# Shaping a nanobody against FadD13

The surface this nanobody covers is a patch of strands, helices and loops, where hydrophobic and aromatic side chains lie close to acidic ones. It belongs to FadD13, a long-chain-fatty-acid–CoA ligase from Actinomycetes. All structures here are computed, and every effect on binding is judged from those models, not measured.

The target segment: MRIAGRIKDLVVRGGENISPREIEELLHTHPDIVDGHVIGVPDAKYGEELMAVVKLRNDAPELTIERLREYCMGRIARFKIPRYLWIVDEFPMTVTGKVRKVEMRQQALEYLRGQQ

The starting nanobody: EVQLVESGGGLVQPGGSLRLSCAASRFAFIMATMYWVRQAPGKGLEWVSEIGSQGNTTKYPDSVKGRFTISRDNAKNTLYLQMNSLRPEDTAVYYCAAKIALIHLMGGPPSRDYRGQGTLVTVSS

Computed backbone of the complex, before any changes:
Amino acid sequence: MRIAGRIKDLVVRGGENISPREIEELLHTHPDIVDGHVIGVPDAKYGEELMAVVKLRNDAPELTIERLREYCMGRIARFKIPRYLWIVDEFPMTVTGKVRKVEMRQQALEYLRGQQ
Amino acid sequence: EVQLVESGGGLVQPGGSLRLSCAASRFAFIMATMYWVRQAPGKGLEWVSEIGSQGNTTKYPDSVKGRFTISRDNAKNTLYLQMNSLRPEDTAVYYCAAKIALIHLMGGPPSRDYRGQGTLVTVSS
């Protein structure tokens, strides 16, 4: 058994252990995406669902979840295609420039809970 | 609903300073790019400053660069504009504005922009 990435970074969707790294590598191939990170968010059906958090280049056209899904089709297994897309202007960072995925998840959960 | 409430406007002499505040509520402030725009009497809206959602990047047009400083306090959900070396041409209604990045769901709505009611700054002798 091979563990892809650190256990704390895995997303468990419908009983499947999904490494964000595989999805992030695919996102970085997209011509309009400058940087992308994948987090898990709670989901009633699957336990967790995948969210792509991306920064686009300044002159990029708007990217929708539908267009992102089209890009991913045939390039990665379907259950690994993100359901949510969050386009950000900046990622929460440590002072050393590391992305804070725990904080991104908390921000996403606050937004999703406030969607009433 | 999104709420943006500006304060701190007033009458000030040329060369003076003023600090504007914008209290934000009813949205995830930390997910928004924040900016200031102004409208001088009889003129259109002019972009004045912008700050990224995490406070790491700021932008200014040449007309205010070096004199104005945008900042945000994400713990207090508050946006600020420090205005120094004020000139009569800075006289305007100043509006706090937000561009809120929406999390896109399958079939979800697009991003949205919001603007407050404004605060008047008058620079005159």

Residues are numbered sequentially along each chain, not by an antibody scheme. Each step makes one substitution in the nanobody's binding loops (CDR1, CDR2 and CDR3) and is compared with the reference, the best design so far. The first reference is the starting nanobody, which has no reliably modelled position on the target.

## CDR1 and CDR3

What does isoleucine in place of Met31, in CDR1, do? Predicted binding is essentially unchanged, and methionine stays. Neither version settles convincingly on the target, so there are no contacts to compare.

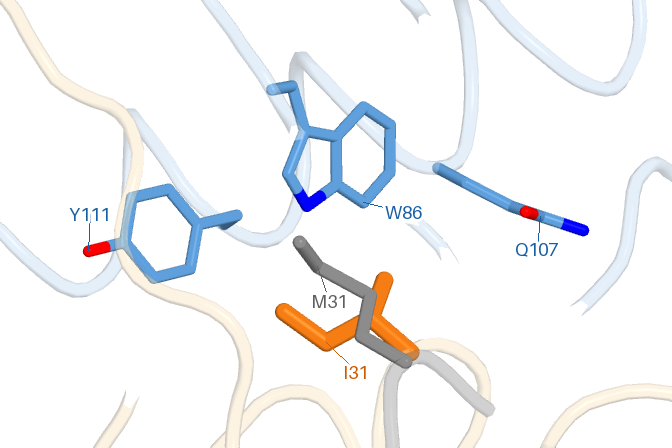
Isoleucine in place of Met31 near target Trp86, Gln107 and Tyr111, with the old side chain gray, the new one orange and target residues blue. Dashes in these pictures mark polar contacts in a single prediction; the description keeps to bonds found in a majority of the models.

How does arginine in place of Pro110, in CDR3, fare? It comes out behind in the prediction and is dropped. A rigid ring gives way to a long, charged chain, but with both placements uncertain, contacts cannot explain the loss.

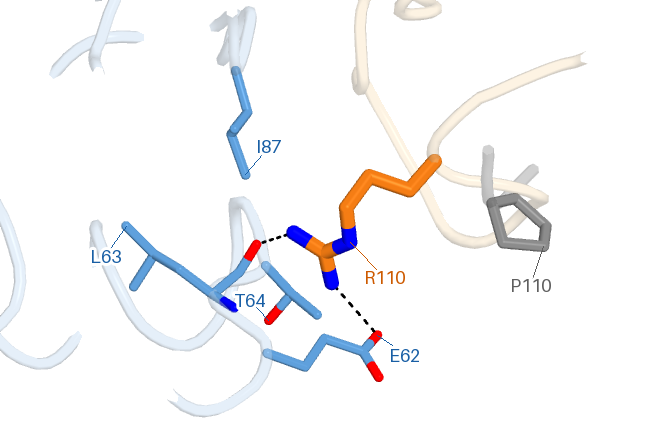
Arginine in place of Pro110, with target Glu62, Leu63, Thr64 and Ile87.

Does isoleucine in place of Leu105, also in CDR3, matter? The predicted effect is neutral, so leucine remains. The two differ only in branching, and the nanobody's position is unresolved with either.

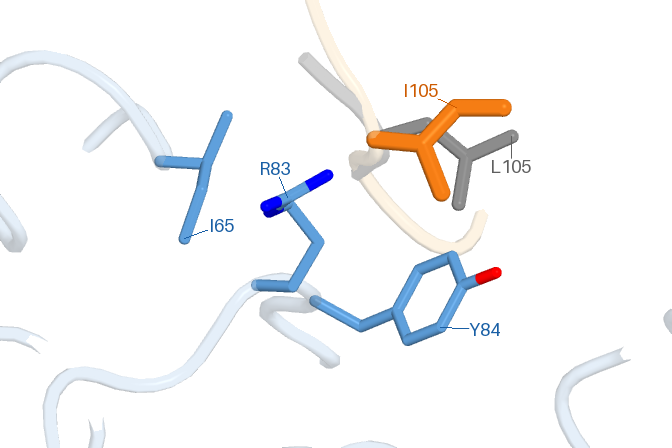
Isoleucine in place of Leu105, with target Ile65, Arg83 and Tyr84.

What about glutamine in place of neighbouring His104? This variant is predicted to bind far more tightly and becomes the reference. The nanobody now takes a definite position. Gln104 hydrogen-bonds to the backbone of target Leu63 and Ile65, rests against Thr64, Ile65 and Leu85, and pairs its own backbone with that of Leu85. Its flexible amide can both donate and accept hydrogen bonds, and probably reaches backbone groups that the stiffer histidine ring cannot.

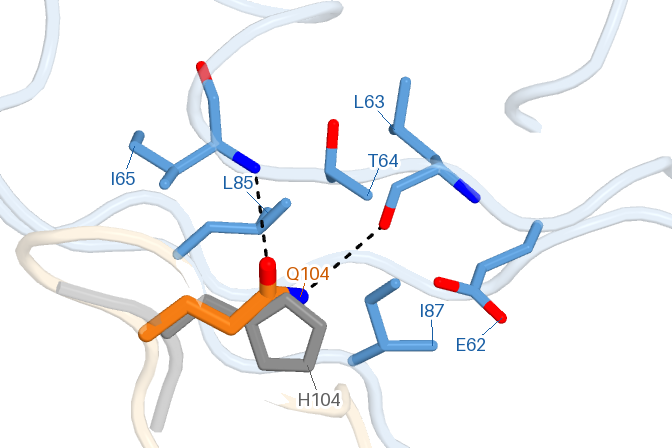
Glutamine in place of His104, with target Leu63, Thr64, Ile65 and Leu85.

## CDR2 and the target's acidic loop

What follows from arginine in place of Gly55? Predicted binding is sharply reduced, and the reference stands. The glycine backbone hydrogen-bonds to target Glu90, whereas the arginine variant can no longer be placed reliably. A positive charge looks attractive beside a glutamate, but this position may need glycine's small size or backbone freedom.

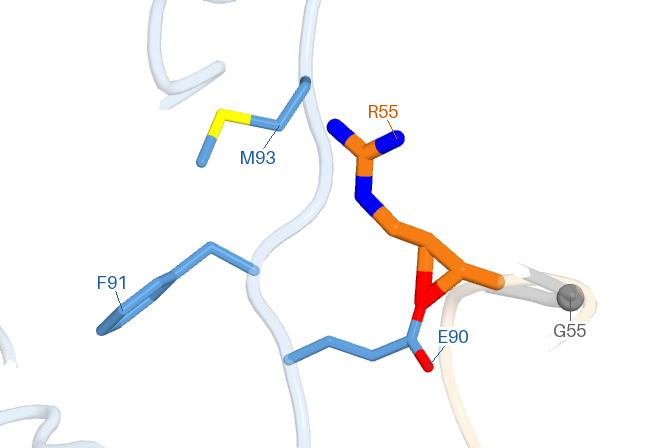
Arginine in place of Gly55, with target Glu90, Phe91 and Met93.

And tyrosine in place of Ser53? It is predicted to be very harmful and is set aside. Serine bonds through its backbone to target Asp89 and Glu90, and through its hydroxyl to Asp89. With tyrosine the whole arrangement becomes uncertain, suggesting that the ring is too large for this polar spot.

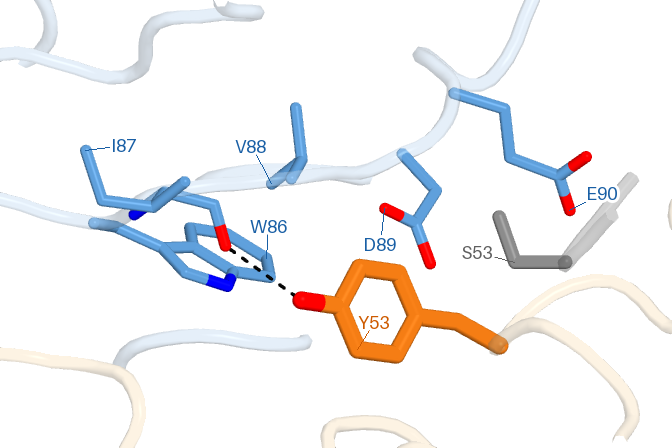
Tyrosine in place of Ser53, with target Trp86, Val88, Asp89 and Glu90.

## Beside the target's Glu66 and Asp89

What happens with asparagine in place of Met106, in CDR3? Predicted binding is improved, and the substitution joins Gln104 in the reference. Methionine only grazes target Ile65 and Glu66, and asparagine just brushes Glu66. A small polar group may suit this acidic edge, though such faint contacts do not explain the gain.

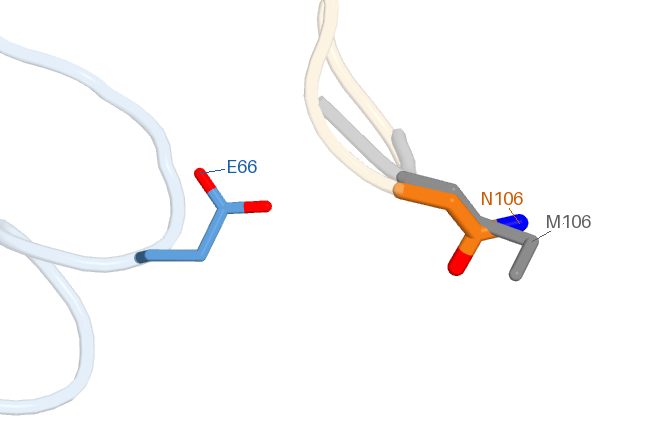
Asparagine in place of Met106, with target Glu66.

How does CDR2 respond to tyrosine in place of Gly52? The variant comes out ahead in the prediction and is the new reference. Glycine hardly reaches target Asp89 and Glu90, while tyrosine lies against both. The added packing appears to outweigh the loss of backbone hydrogen bonds from binder Ser53 and Thr57 to target Glu90.

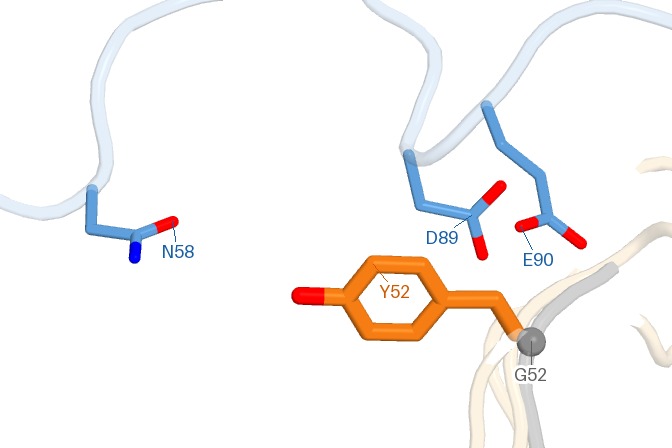
Tyrosine in place of Gly52, with target Asn58, Asp89 and Glu90.

## Along the target's helices and strands

What does isoleucine in place of Met31 do in this reference? Here the predicted effect is negative, so methionine is kept. Both residues lean on target Trp86 and Tyr111. The variant even adds a backbone hydrogen bond from binder Ala101 to target Trp86, and contact between binder Ile103 and target Leu112, so the contacts leave the decline unexplained. The same substitution is neutral in the starting nanobody, a reminder that outcomes depend on the surrounding design.

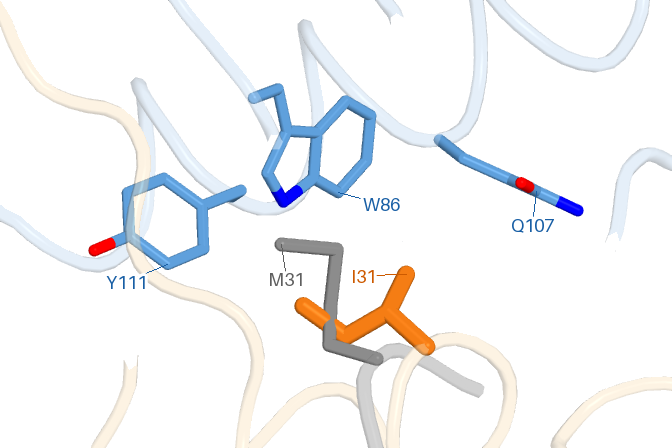
Isoleucine in place of Met31, with target Trp86, Gln107 and Tyr111.

Does alanine in place of Gly107, in CDR3, make a difference? It is predicted to be harmless but brings no advantage, and glycine stays. The glycine backbone hydrogen-bonds to target Glu66, while alanine merely skims Ile65 and Glu66. That bond seems to contribute little.

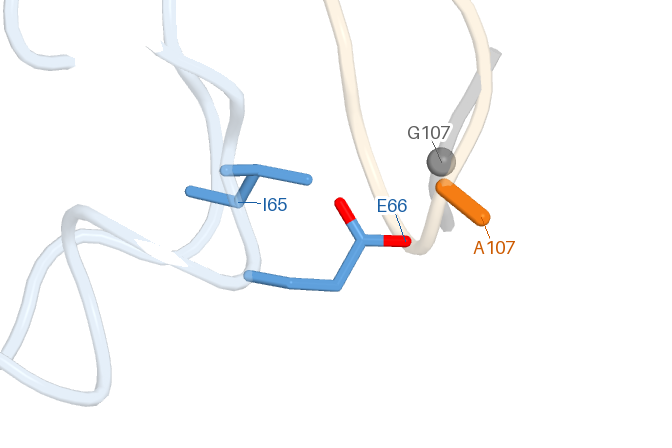
Alanine in place of Gly107, with target Ile65 and Glu66.

What comes of valine in place of Ile103, in the same loop? The variant is predicted to bind more weakly and is not kept. Isoleucine nestles among target Met51, Tyr84, Trp86, Ala108 and Tyr111, with a backbone hydrogen bond to Tyr111. Valine, one carbon smaller, retains everything but the Ala108 contact, so it probably fills this hydrophobic pocket less completely.

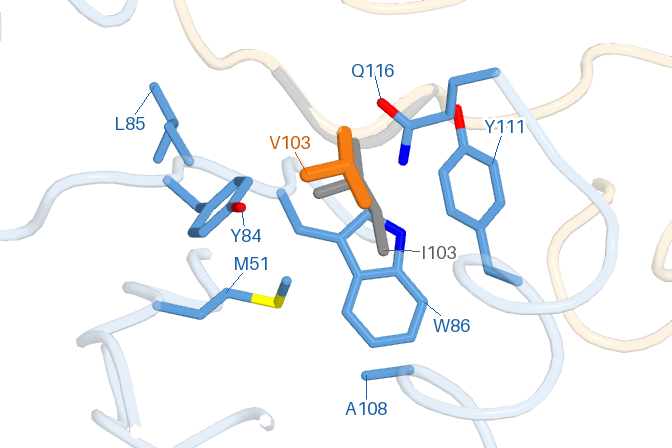
Valine in place of Ile103, with target Met51, Tyr84, Trp86, Ala108 and Tyr111.

## The acidic loop and the aromatic pocket

How does methionine in place of Gln54, in CDR2, compare? Predicted binding is about the same, and the reference keeps glutamine. Both make a backbone hydrogen bond to target Glu90 and lie along Glu90 and Pro92, although methionine gives up contact with Phe91. The amide thus appears dispensable when a similarly long, flexible chain replaces it.

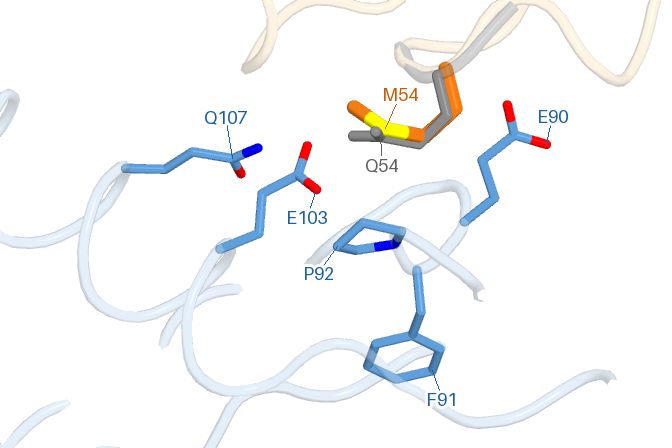
Methionine in place of Gln54, with target Glu90, Phe91 and Pro92.

What is the effect of tyrosine in place of Ile103? Predicted binding is reduced, so isoleucine stays. Tyrosine loses isoleucine's pocket contacts, instead touching target Ile65 and pairing backbones with Leu85, and the nanobody shifts. Binder Ala28 now meets target Trp86 and Gln107, and binder Ile30 meets target Glu103. Meanwhile binder Met31 leaves target Tyr111, and target Glu90 loses both the packing of binder Tyr52 and the backbone bond from binder Gln54. Taken with valine, this suggests a pocket sized for isoleucine.

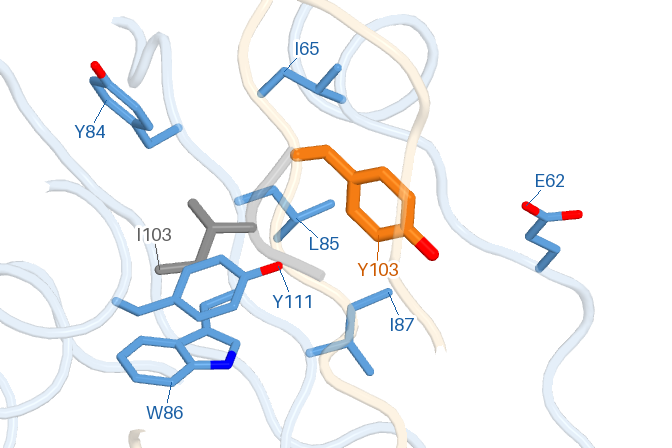
Tyrosine in place of Ile103, with target Ile65, Tyr84, Leu85, Trp86 and Tyr111.

Where does glycine in place of Asn56, in CDR2, leave the design? It falls behind in the prediction, and asparagine is retained. Either residue makes a backbone hydrogen bond to target Glu90, so the contacts offer no reason. Glycine may simply make the loop too flexible.

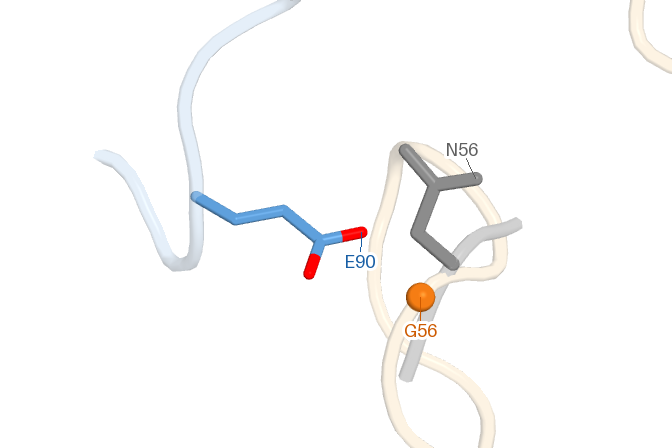
Glycine in place of Asn56, with target Glu90.

What does arginine in place of Ser53 bring? It is predicted to be harmful and is not carried forward. Arginine keeps the backbone bond to target Asp89 and replaces serine's hydroxyl bond with a salt bridge. It also presses against target Trp86, Val88 and Asp89, and hydrogen-bonds to Gln107 and the Glu90 backbone. Elsewhere, binder Ala28 reaches target Glu110, while binder Ile103 gains target Leu112 but loses its backbone bond to Tyr111. As with tyrosine here, bulk may disturb the surrounding fit, whatever contacts it adds.

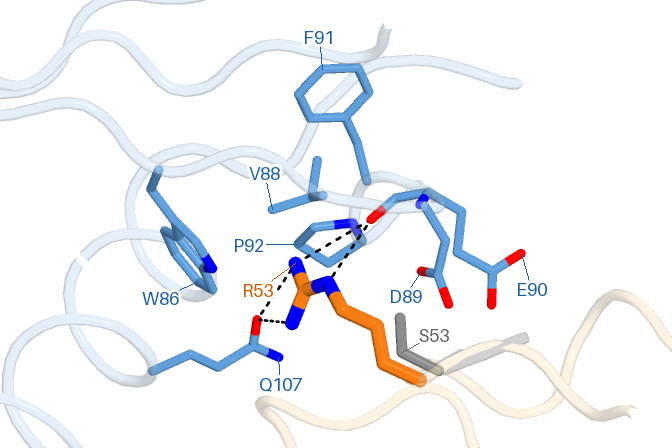
Arginine in place of Ser53, with target Trp86, Val88, Asp89, Glu90 and Gln107.

What about isoleucine in place of Gln54? The variant is predicted to bind much more weakly, and glutamine remains. Isoleucine touches target Pro92 and Gln107, but the backbone bond to Glu90 and the packing against Glu90 and Phe91 are gone. Since methionine is tolerated, branching next to the backbone is a likelier cause than lost polarity.

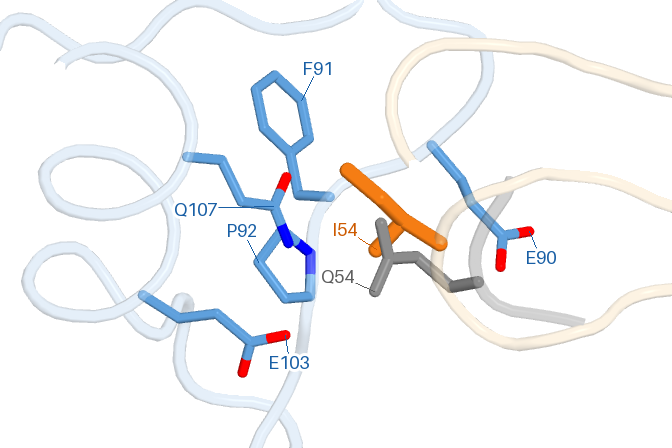
Isoleucine in place of Gln54, with target Glu90, Phe91, Pro92 and Gln107.

How does tyrosine in place of Gly55 turn out? The predicted effect is strongly negative, and glycine is kept. Tyrosine trades the backbone bond to target Glu90 for contact with Pro92 and Met93 and a hydrogen bond to the Met93 backbone. Binder Ser53 loses its bonds to target Asp89, and binder Met31 moves from target Tyr111 to Gln107. A new salt bridge from binder Lys99 to target Asp89 and a backbone bond from binder Ala101 to target Trp86 apparently do not compensate. Like arginine, tyrosine seems to disrupt the way CDR2 holds the acidic loop.

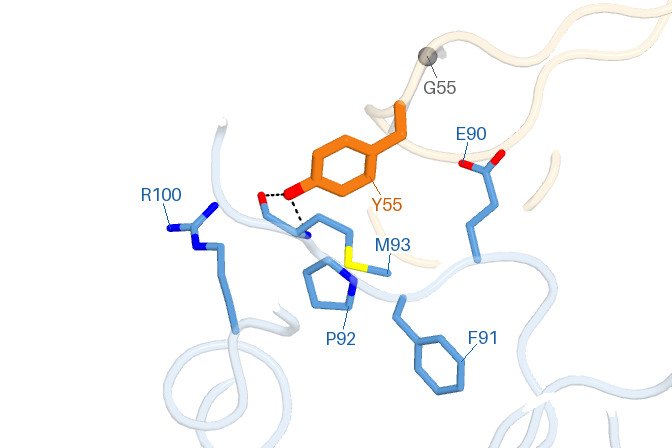
Tyrosine in place of Gly55, with the old binder laid onto the new pose beside target Glu90, Pro92 and Met93.

## The interface as a whole

The best design in this series carries glutamine in place of His104, asparagine in place of Met106 and tyrosine in place of Gly52. It is predicted to bind far more tightly than the starting nanobody, and its interface is modelled with confidence.

Its sequence: EVQLVESGGGLVQPGGSLRLSCAASRFAFIMATMYWVRQAPGKGLEWVSEIYSQGNTTKYPDSVKGRFTISRDNAKNTLYLQMNSLRPEDTAVYYCAAKIALIQLNGGPPSRDYRGQGTLVTVSS

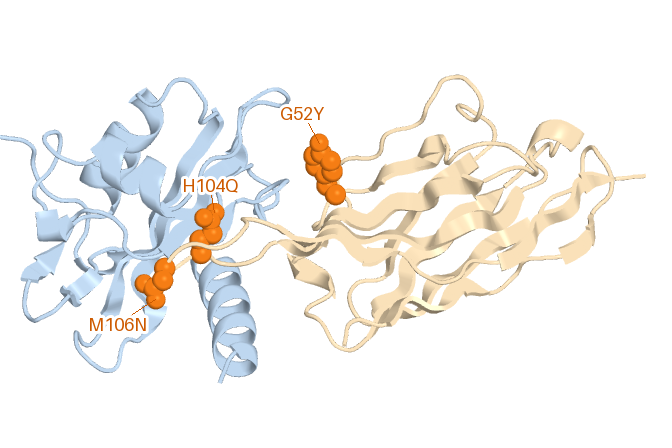
The whole final complex, with the target pale blue, the binder pale orange and the side chains that differ from the start as orange spheres.

In CDR3, the predictions favor glutamine at binder position 104, bonding to the backbone of target Leu63 and Ile65. They favor isoleucine at 103, filling the pocket around target Trp86 and Tyr111, where smaller valine and larger tyrosine both lose ground. At the edge, binder position 106 does better with asparagine than with methionine. In CDR1, methionine is preferred to isoleucine at 31 once the nanobody has a defined position.

In CDR2, they favor a loop that holds target Asp89 and Glu90 largely through its own backbone. That means tyrosine at binder position 52 for packing, small polar serine at 53, a flexible chain such as glutamine or methionine at 54, glycine at 55 and asparagine at 56. They argue against bulk at 53 or 55, even with a charge complementary to the target's, against branching near the backbone at 54, and against glycine at 56.